# Design review: a nanobody against a Burkholderiaceae DUF695 protein

A tryptophan on a β-strand was the landmark of this site on the target, a DUF695 domain-containing protein from Burkholderiaceae. Valine, alanine, isoleucine and arginine side chains continued the strand surface, and a nearby helix presented a tyrosine and an aspartate. All structures and binding effects described here were computed, not measured.

Target sequence: MGILKWLTVTLAFAACTAASAAPEEKAWEVLAAKDSAGNVRRIVRYRSDLPTWVQKASFASLVVISWPSGSPGGMPTKSESEQHYAFEDSLQAAEEWERTAVLAAAVTGEGKVQWHFLARSHDEFMRVLNKTLQGKPRLPITISLEKDPQWSNYRSFAGAR

Starting nanobody: EVQLQASGGGLVQAGGSLRLSCAASGRTSRIYAMAWFRQAPGKEREFVTAIIRSTGSTSYTDSVKGRFTISRDNAKNTVYLEMNSLKPEDTAVYYCATRTFSSGSFLDIELFYHYWGQGTQVTVSS

Modelled complex:
């Protein structure tokens, strides 16, 4: 699927057209929590800067996708991590290409991975999700659909220190 | 999608040297950092070294500092690991990995690396 190539190409041509060719990558912050033995028990990735098209007034929906881990210690194995990233990669690319949502944070630990999306609407998010999953084996995910017009969820990652 | 091919492993006597390569292909513009991890028989995979593509900033695990050097060739989308003064405890499968996140923190945590190569065997005999 072509990203907004024609619209950005015709926009004075001097504009930063590269931003429309792939999902917009912004700065990320990463955190890790270790136990007393030094084992990683929780990791967090969150966007410290969002694409310019993600505006609070129009992205008032929150979608949280959870994928439970069966591994001892509540952290994924190598094989599980590969599956989680493959899913994340495909969904993030599809939602950002359609500009229906952005992946704002991913949390791994305590027996699951949770992906937090800022979305324009639940219906649009689910349409793109279902299209992304079409023809694929059923994934062990659960989906929470909430309204968050103040971005309280995202702010809990980005503003708290 | 990024594909990684690690090469350059082999058998070497203690005190010897090897140079590993990891070539990236596919959507290489997404690569923020590249790293080497290693897994010895019966052990957990451990961090060895990483380099941030854009700045050349590096990180090393303590046991290899002064003996191993990571370097990059951005034109070839390749990183190299120069391993000198090799010891039997360096024996392992060496894996390269990439991080697409634009963060230089926690370079030693394997769960922050998205794409992985299949590895190359390094065996150091006494």
């Amino acid at each position: 699927m072509g990203i907004l190539k024609w619209l950005t190409v015709t926009l004075a041509f001097a504009a930063c057209t590269a931003a429309s060719a792939a999902p917009e990558e912004k700065a990320w912050e990463v955190l890790a929590a270790k136990d007393s033995a030094g084992n990683v028990r929780r990791i967090v990735r969150y966007r410290s800067d969002l694409p310019t098209w993600v505006q609070k007034a129009s992205f008032a929906s929150l979608v949280v996708i959870s994928w439970p881990s069966g591994s001892p210690g509540g952290m994924p194995t190598k094989s599980e991590s590969e599956q989680h990233y493959a899913f994340e990669d495909s969904l993030q690319a599809a939602e950002e290409w359609e500009r229906t949502a952005v992946l704002a944070a991913a949390v791994t630990g305590e027996g699951k991975v949770q992906w937090h999306f800022l979305a324009r609407s639940h219906d649009e998010f689910m349409r793109v999700l279902n299209k992304t999953l079409q023809g694929k084996p059923r994934l062990p995910i659960t989906i929470s659909l909430e309204k968050d017009p103040q971005w309280s969820n995202y702010r809990s990652f980005a503003g708290a220190r | 999608e990024v594909q990684l091919q690690a090469s350059g492993g082999g058998l070497v006597q203690a005190g010897g040297s090897l140079r590993l390569s990891c070539a990236a292909s596919g959507r290489t513009s997404r690569i923020y950092a590249m790293a080497w991890f290693r897994q010895a028989p019966g052990k957990e995979r451990e961090f060895v070294t990483a380099i941030i593509r854009s700045t050349g900033s590096t990180s090393y695990t303590d046991s290899v500092k002064g003996r191993f050097t990571i370097s990059r060739d951005n034109a070839k989308n390749t990183v190299y690991l120069e391993m000198n003064s090799l010891k039997p405890e360096d024996t392992a499968v060496y894996y390269c990995a990439t991080r697409t996140f634009s963060s230089g923190s926690f370079l030693d945590i394997e769960l922050f690396y998205h794409y992985w190569g299949q590895g190359t065997q390094v065996t150091v005999s006494s």

The starting nanobody met the target mainly through its CDR3 loop, while its CDR1 residue Arg30 formed a salt bridge with target Asp89. Each round applied swaps to the current lead, meaning the best design so far. All swaps were in the binder, and in CDR3 unless noted.

## Round 1: p.Ser103Ala, p.Ser105Leu, p.Leu111Asp

Binder Ser103 rested on target Val30, which Ser105 only grazed. Binder Leu111 lay against target Ile43 and Pro76, and its backbone hydrogen-bonded to target Tyr85. The variant came out far behind the starting design in the prediction, with no reliable pose. Placing a carboxylate against nonpolar side chains was a plausible cause, though the swaps were not separated.

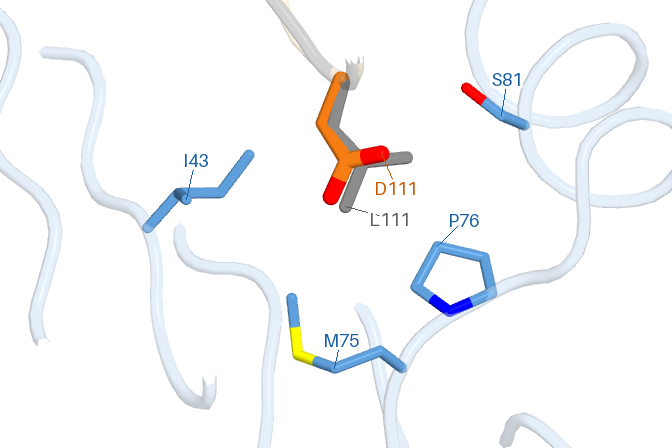
The p.Leu111Asp swap is overlaid on the earlier pose near target Ile43, Met75, Pro76 and Ser81, with the old side chain gray, the new one orange and target residues blue. Dashes in these pictures mark polar contacts in a single prediction; the discussion ignores those that don't recur across predictions.

## Round 2: p.Phe101Tyr, p.Ser102Met, p.Tyr115Asp

Binder Phe101 leaned on target Trp28 and Arg45, while binder Ser102 and Tyr115 hydrogen-bonded to the target's Lys26 backbone and Asp89, respectively. This combination was expected to be a much weaker binder. It could not be placed with confidence. An aspartate near Asp89 may have been repelled, but either of the other swaps could also have contributed.

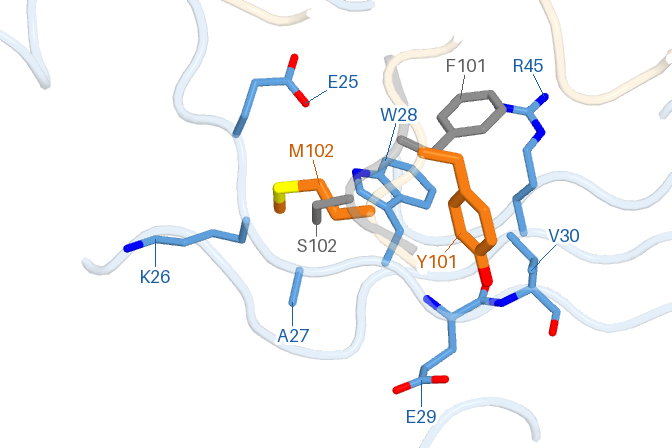
The p.Phe101Tyr and p.Ser102Met swaps are overlaid on the earlier pose near target Lys26, Trp28, Val30 and Arg45.

## Round 3: p.Leu111Met

Methionine replaced the binder leucine that sat against target Ile43 and Pro76. In the prediction the variant fell far behind, so the starting design remained the current lead. No dependable pose emerged. Both side chains are nonpolar and similar in volume, which suggested that leucine's branched shape mattered here.

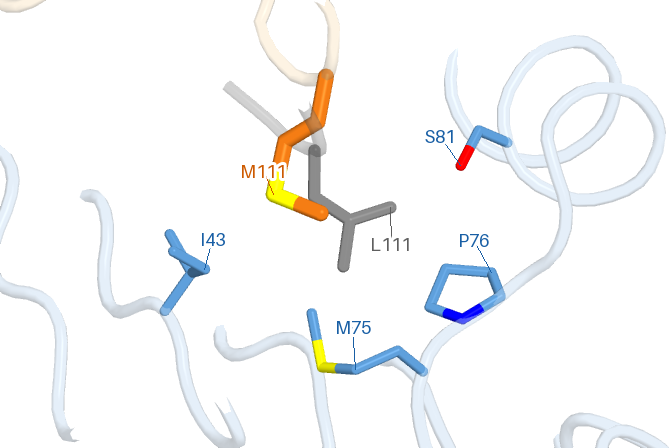
The p.Leu111Met swap is shown with target Ile43, Met75, Pro76 and Ser81.

## Round 4: p.Asp108Glu

Binder Asp108 had no consistent contact with the target, and glutamate lengthened it by one methylene. The variant came out ahead in the prediction and became the current lead. Glu108 just reached target Lys34. The longer side chain may have brought opposite charges closer, although so light a contact offered only a tentative explanation.

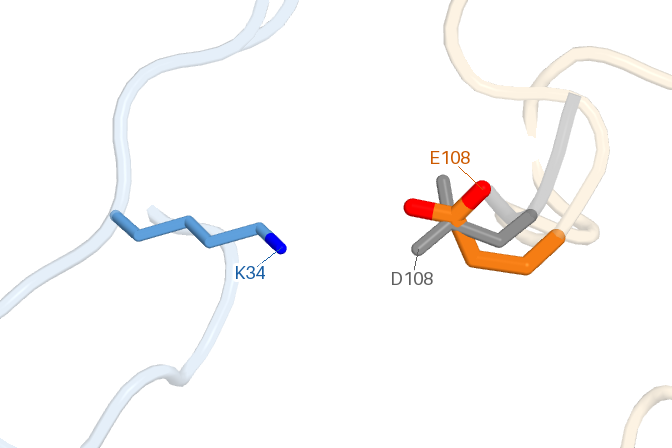
The p.Asp108Glu swap is shown with target Lys34.

## Round 5: p.Ser105Leu, p.Leu111Ser, p.His114Asn

Binder Ser105 skimmed target Val30, Leu111 covered target Ile43 and Pro76, and His114 lay against target Tyr85 and Asp89. The prediction put the variant far behind the current lead and left its pose uncertain. A small, polar serine probably could not replace leucine's packing, though the other swaps may have added to the loss.

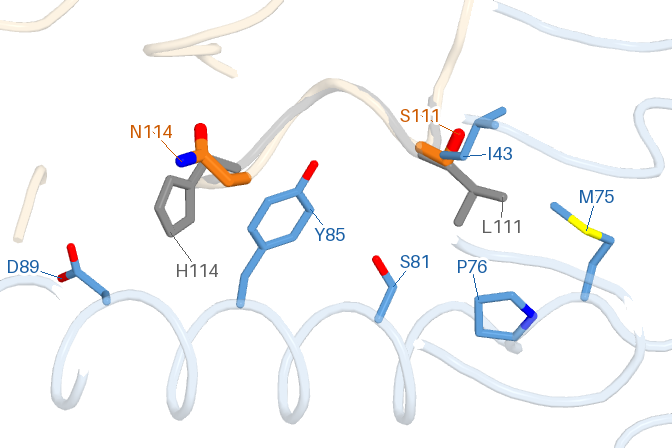
The p.Leu111Ser and p.His114Asn swaps are overlaid on the earlier pose near target Ile43, Pro76, Tyr85 and Asp89.

## Round 6: p.Arg30Asn, p.Ser103Leu, p.Phe112Tyr

Binder Arg30, in CDR1, paired with target Asp89, and binder Ser103 touched target Val30. Binder Phe112 spanned target Val30, Ile43 and Arg45. A much weaker binder was expected from these swaps, and no convincing complex was found. The removed positive charge, the bulk at 103 and the hydroxyl added at 112 were all possible causes.

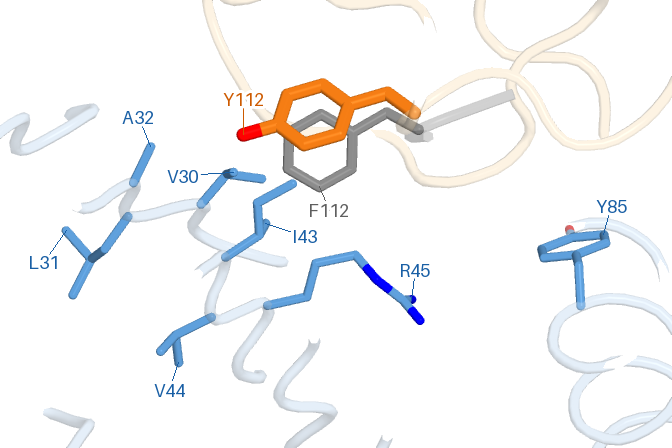
The p.Phe112Tyr swap is shown with target Val30, Ile43, Arg45 and Tyr85.

## Round 7: p.Phe112Asp

Aspartate replaced the binder ring lying across target Val30, Ile43 and Arg45. This design came out far behind in the prediction and lacked a reliable pose. Any attraction to the target arginine apparently failed to repay the cost of stripping water from a charge beside valine and isoleucine.

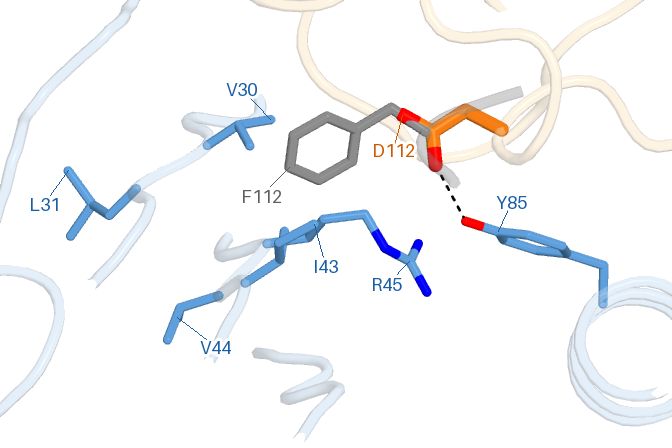
The p.Phe112Asp swap is shown with target Val30, Ile43, Arg45 and Tyr85.

## Round 8: p.Ile109Thr

Binder Ile109 made only glancing contact with target Ala32 and Val40. With threonine there, the nanobody was expected to be a far weaker binder, and its placement became uncertain. The light contacts did not explain so large a loss. A nonpolar side chain here may also have helped to support the loop.

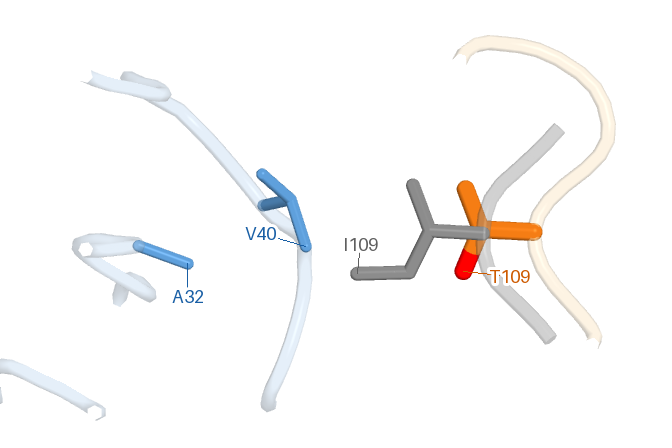
The p.Ile109Thr swap is shown with target Ala32 and Val40.

## Round 9: p.Phe106Ser

The ring of binder Phe106 lay along target Val30, Leu31 and Ala32. Serine left the design far behind in the prediction, without a trustworthy pose. It was probably too small and polar to cover this stretch of strand.

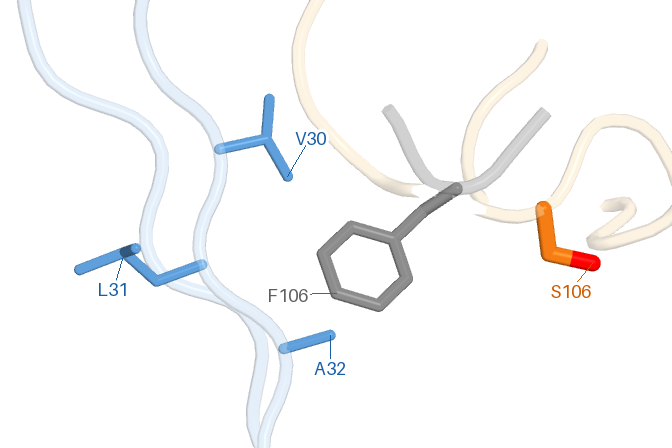
The p.Phe106Ser swap is shown with target Val30, Leu31 and Ala32.

## Round 10: p.Leu111Val

Valine shortened the binder side chain that met target Ile43 and Pro76. The result was expected to be a much weaker binder, and its contacts could not be assigned. Valine branches closer to the backbone and may have fallen short of the surface that leucine reached.

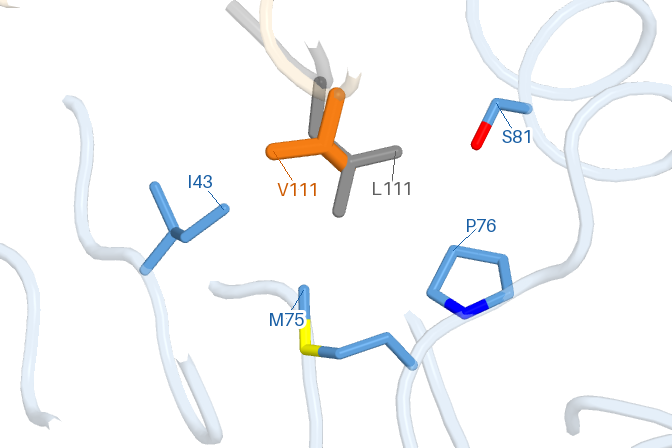
The p.Leu111Val swap is shown with target Ile43, Met75, Pro76 and Ser81.

## Round 11: p.Tyr115Arg

Binder Tyr115 hydrogen-bonded to target Asp89, and the swap put a positive charge in its place. The variant came out behind in the prediction. Arg115 found no lasting partner, and binder Arg30 lost its salt bridge to Asp89, although binder Ser102 gained a hydrogen bond to the target's Glu25 backbone. A second arginine may have disturbed the existing arrangement around the aspartate.

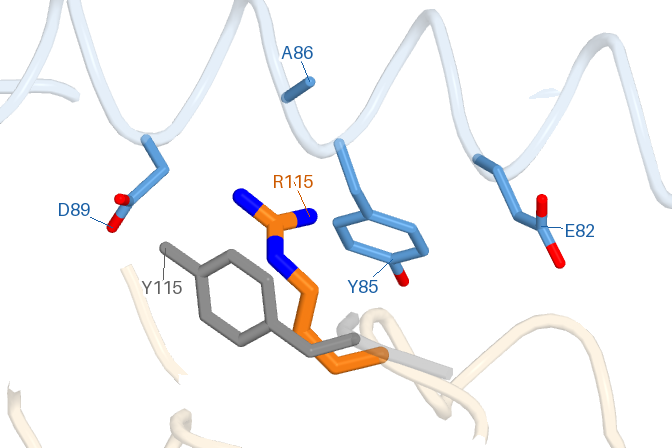
The p.Tyr115Arg swap is shown with target Glu82, Tyr85, Ala86 and Asp89.

## Round 12: p.Ser105Arg, p.Leu111Ile, p.Tyr113Thr

Binder Ser105 and Tyr113 brushed target Val30 and Tyr85, respectively, while Leu111 pressed against target Ile43 and Pro76. Together the swaps came out far behind in the prediction. With no credible pose, the effects of the new charge, the altered branching and the lost ring could not be told apart.

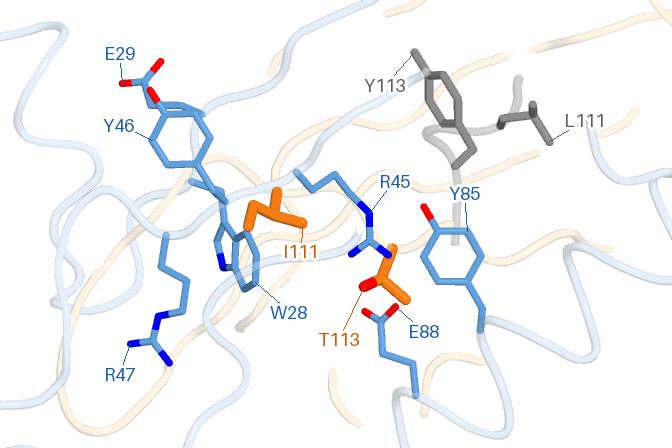
The p.Leu111Ile and p.Tyr113Thr swaps are overlaid on the earlier pose, with target Trp28, Arg45, Tyr85 and Glu88 among the residues drawn.

## Round 13: p.Leu111Ile

This time only the binder leucine facing target Ile43 and Pro76 was changed. The variant was expected to be a weaker binder than the current lead. Ile111 kept that packing and the backbone hydrogen bond to target Tyr85, so the contacts did not explain the loss, which may have reflected a subtler mismatch in shape. The larger drop in round 12 implied an added cost from one or both of its other swaps.

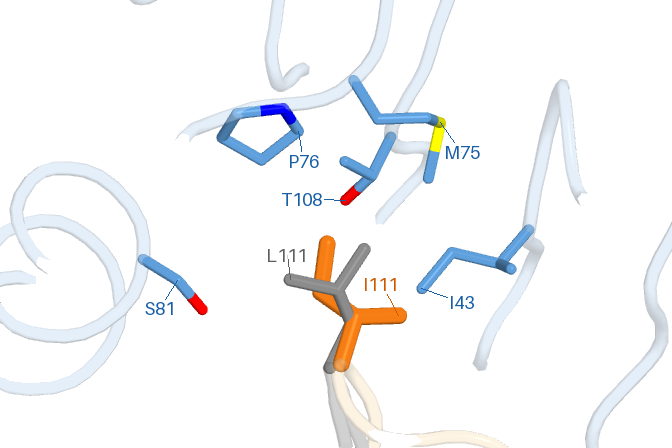
The p.Leu111Ile swap is shown with target Ile43, Met75, Pro76, Ser81 and Thr108.

## Round 14: p.Ser102Tyr, p.Phe112Arg, p.Tyr113His

In the current lead, binder Ser102 hydrogen-bonded to the backbone of target Trp28. Binder Phe112 covered target Val30, Ile43 and Arg45, and Tyr113 grazed target Tyr85. The prediction placed this variant far behind, with no settled binding mode. An arginine facing nonpolar residues and another arginine was a likely liability, though it was not tested alone.

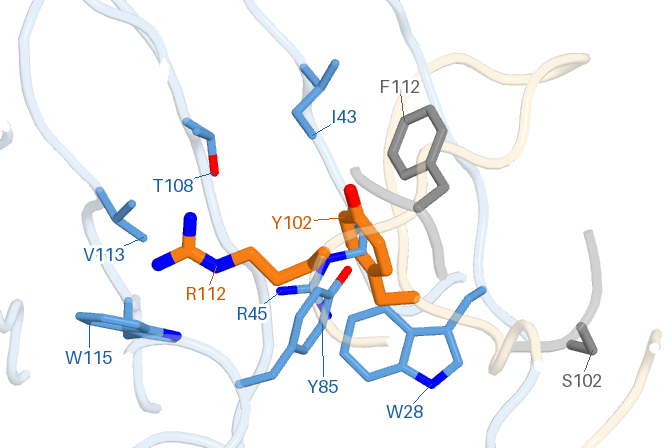
The p.Phe112Arg and p.Ser102Tyr swaps are overlaid on the earlier pose near target Trp28, Ile43, Arg45 and Tyr85.

## Round 15: p.Ser105Leu, p.Glu108Gly, p.Leu111Asn

Binder Ser105 and Glu108 lightly touched target Val30 and Lys34, respectively, and Leu111 sat against target Ile43 and Pro76. A far weaker binder was expected, and no reliable pose was obtained. A polar amide probably suited position 111 poorly, while glycine removed a charge and may have loosened the loop. Leucine at 105 had so far always accompanied a polar swap at 111, leaving its own effect unknown.

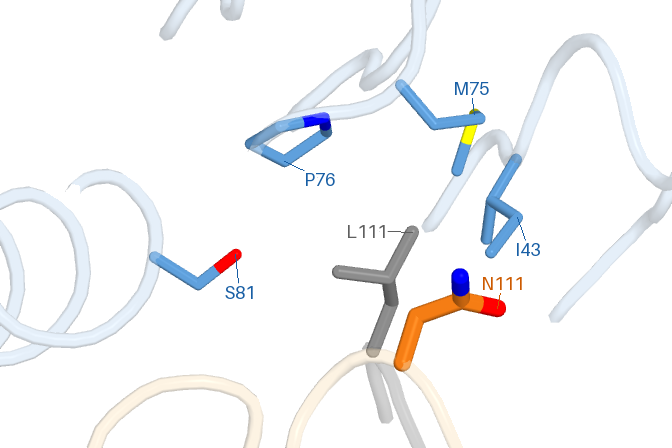
The p.Leu111Asn swap is shown with target Ile43, Met75, Pro76 and Ser81.

## Round 16: p.Phe106Ile

Isoleucine replaced the binder ring that covered target Val30, Leu31 and Ala32. The variant came out far behind in the prediction and could not be positioned confidently. Taken with the serine result, this suggested that the position needed a broad, flat side chain as well as a nonpolar one.

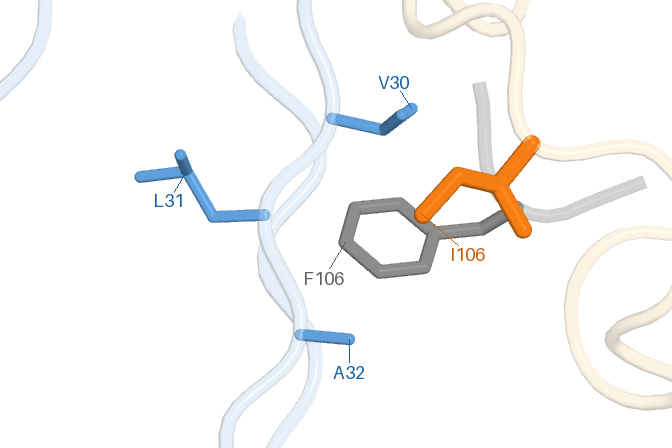
The p.Phe106Ile swap is overlaid on the earlier pose near target Val30, Leu31 and Ala32.

## Round 17: p.Ser103Ala, p.Ile109Val, p.Phe112Leu

Binder Ser103 rested on target Val30, Ile109 skimmed target Ala32 and Val40, and Phe112 spanned target Val30, Ile43 and Arg45. With all three made smaller, the design was expected to be a stronger binder and became the current lead, retaining Glu108.

Ala103 now met target Trp28, Val109 settled against target Val40, and Leu112 kept contact with target Ile43 and Arg45. Binder Ser102 gained a backbone-to-backbone hydrogen bond with target Trp28. Smaller nonpolar side chains may have let the loop sit closer to the strands, but no single swap could be credited.

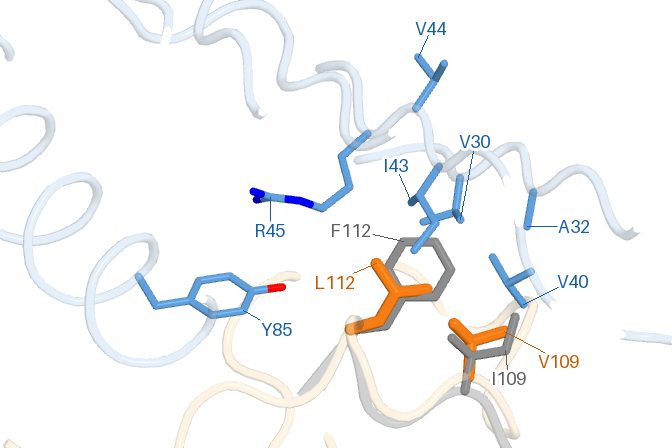
The p.Phe112Leu and p.Ile109Val swaps are shown with target Val30, Ala32, Val40, Ile43 and Arg45.

## Round 18: p.Ala103Ser, p.Val109Leu, p.His114Gln

Binder Ala103 and Val109 lay against target Trp28 and Val40, respectively. Binder His114 touched target Tyr85 and Asp89 and hydrogen-bonded to the latter. The variant came out ahead in the prediction and took over as the current lead.

The restored Ser103 stayed on Trp28, and Leu109 stayed on Val40. Gln114 gave up Asp89 but both touched and hydrogen-bonded to Tyr85, while binder Phe106 lost contact with target Leu31. The new hydrogen bond or a better fit at 109 may have helped, though neither was isolated.

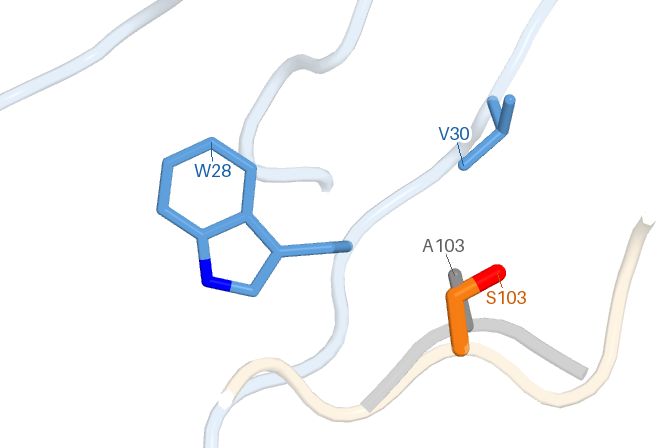
The p.Ala103Ser swap is shown with target Trp28 and Val30.

## Final design: p.Asp108Glu, p.Ile109Leu, p.Phe112Leu, p.His114Gln

The round 18 design was the best overall. It came out far ahead of the starting nanobody in the prediction, with a confidently modelled interface.

Final sequence: EVQLQASGGGLVQAGGSLRLSCAASGRTSRIYAMAWFRQAPGKEREFVTAIIRSTGSTSYTDSVKGRFTISRDNAKNTVYLEMNSLKPEDTAVYYCATRTFSSGSFLELELLYQYWGQGTQVTVSS

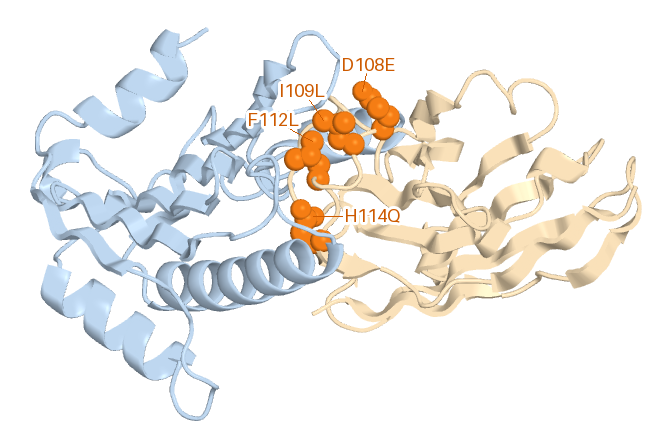
The whole final complex is shown with the target pale blue, the binder pale orange and the side chains that differ from the start as orange spheres.

## What the predictions favored

The predictions favored a CDR3 with a closely fitted nonpolar face. Binder position 111 preferred leucine against target Ile43 and Pro76, even over isoleucine, valine and methionine. Position 106 preferred phenylalanine across target Val30 and Ala32. Position 109, by target Val40, accepted aliphatic side chains, and position 112, by target Val30 and Arg45, accepted phenylalanine or leucine. The best design had leucine at both.

Around that core, binder Phe101 and a small residue at 103 lay against target Trp28, whose backbone paired with that of binder Ser102. On the helix, binder Arg30 and Tyr115 held target Asp89, and binder Gln114 engaged target Tyr85. Of these surrounding positions, only 115 was tested alone. At the rim, glutamate was favored over aspartate at binder position 108, near target Lys34.

The predictions argued against polar or charged side chains at binder positions 106, 109, 111 and 112, against arginine at 115, and against treating nonpolar residues as interchangeable at 106 or 111.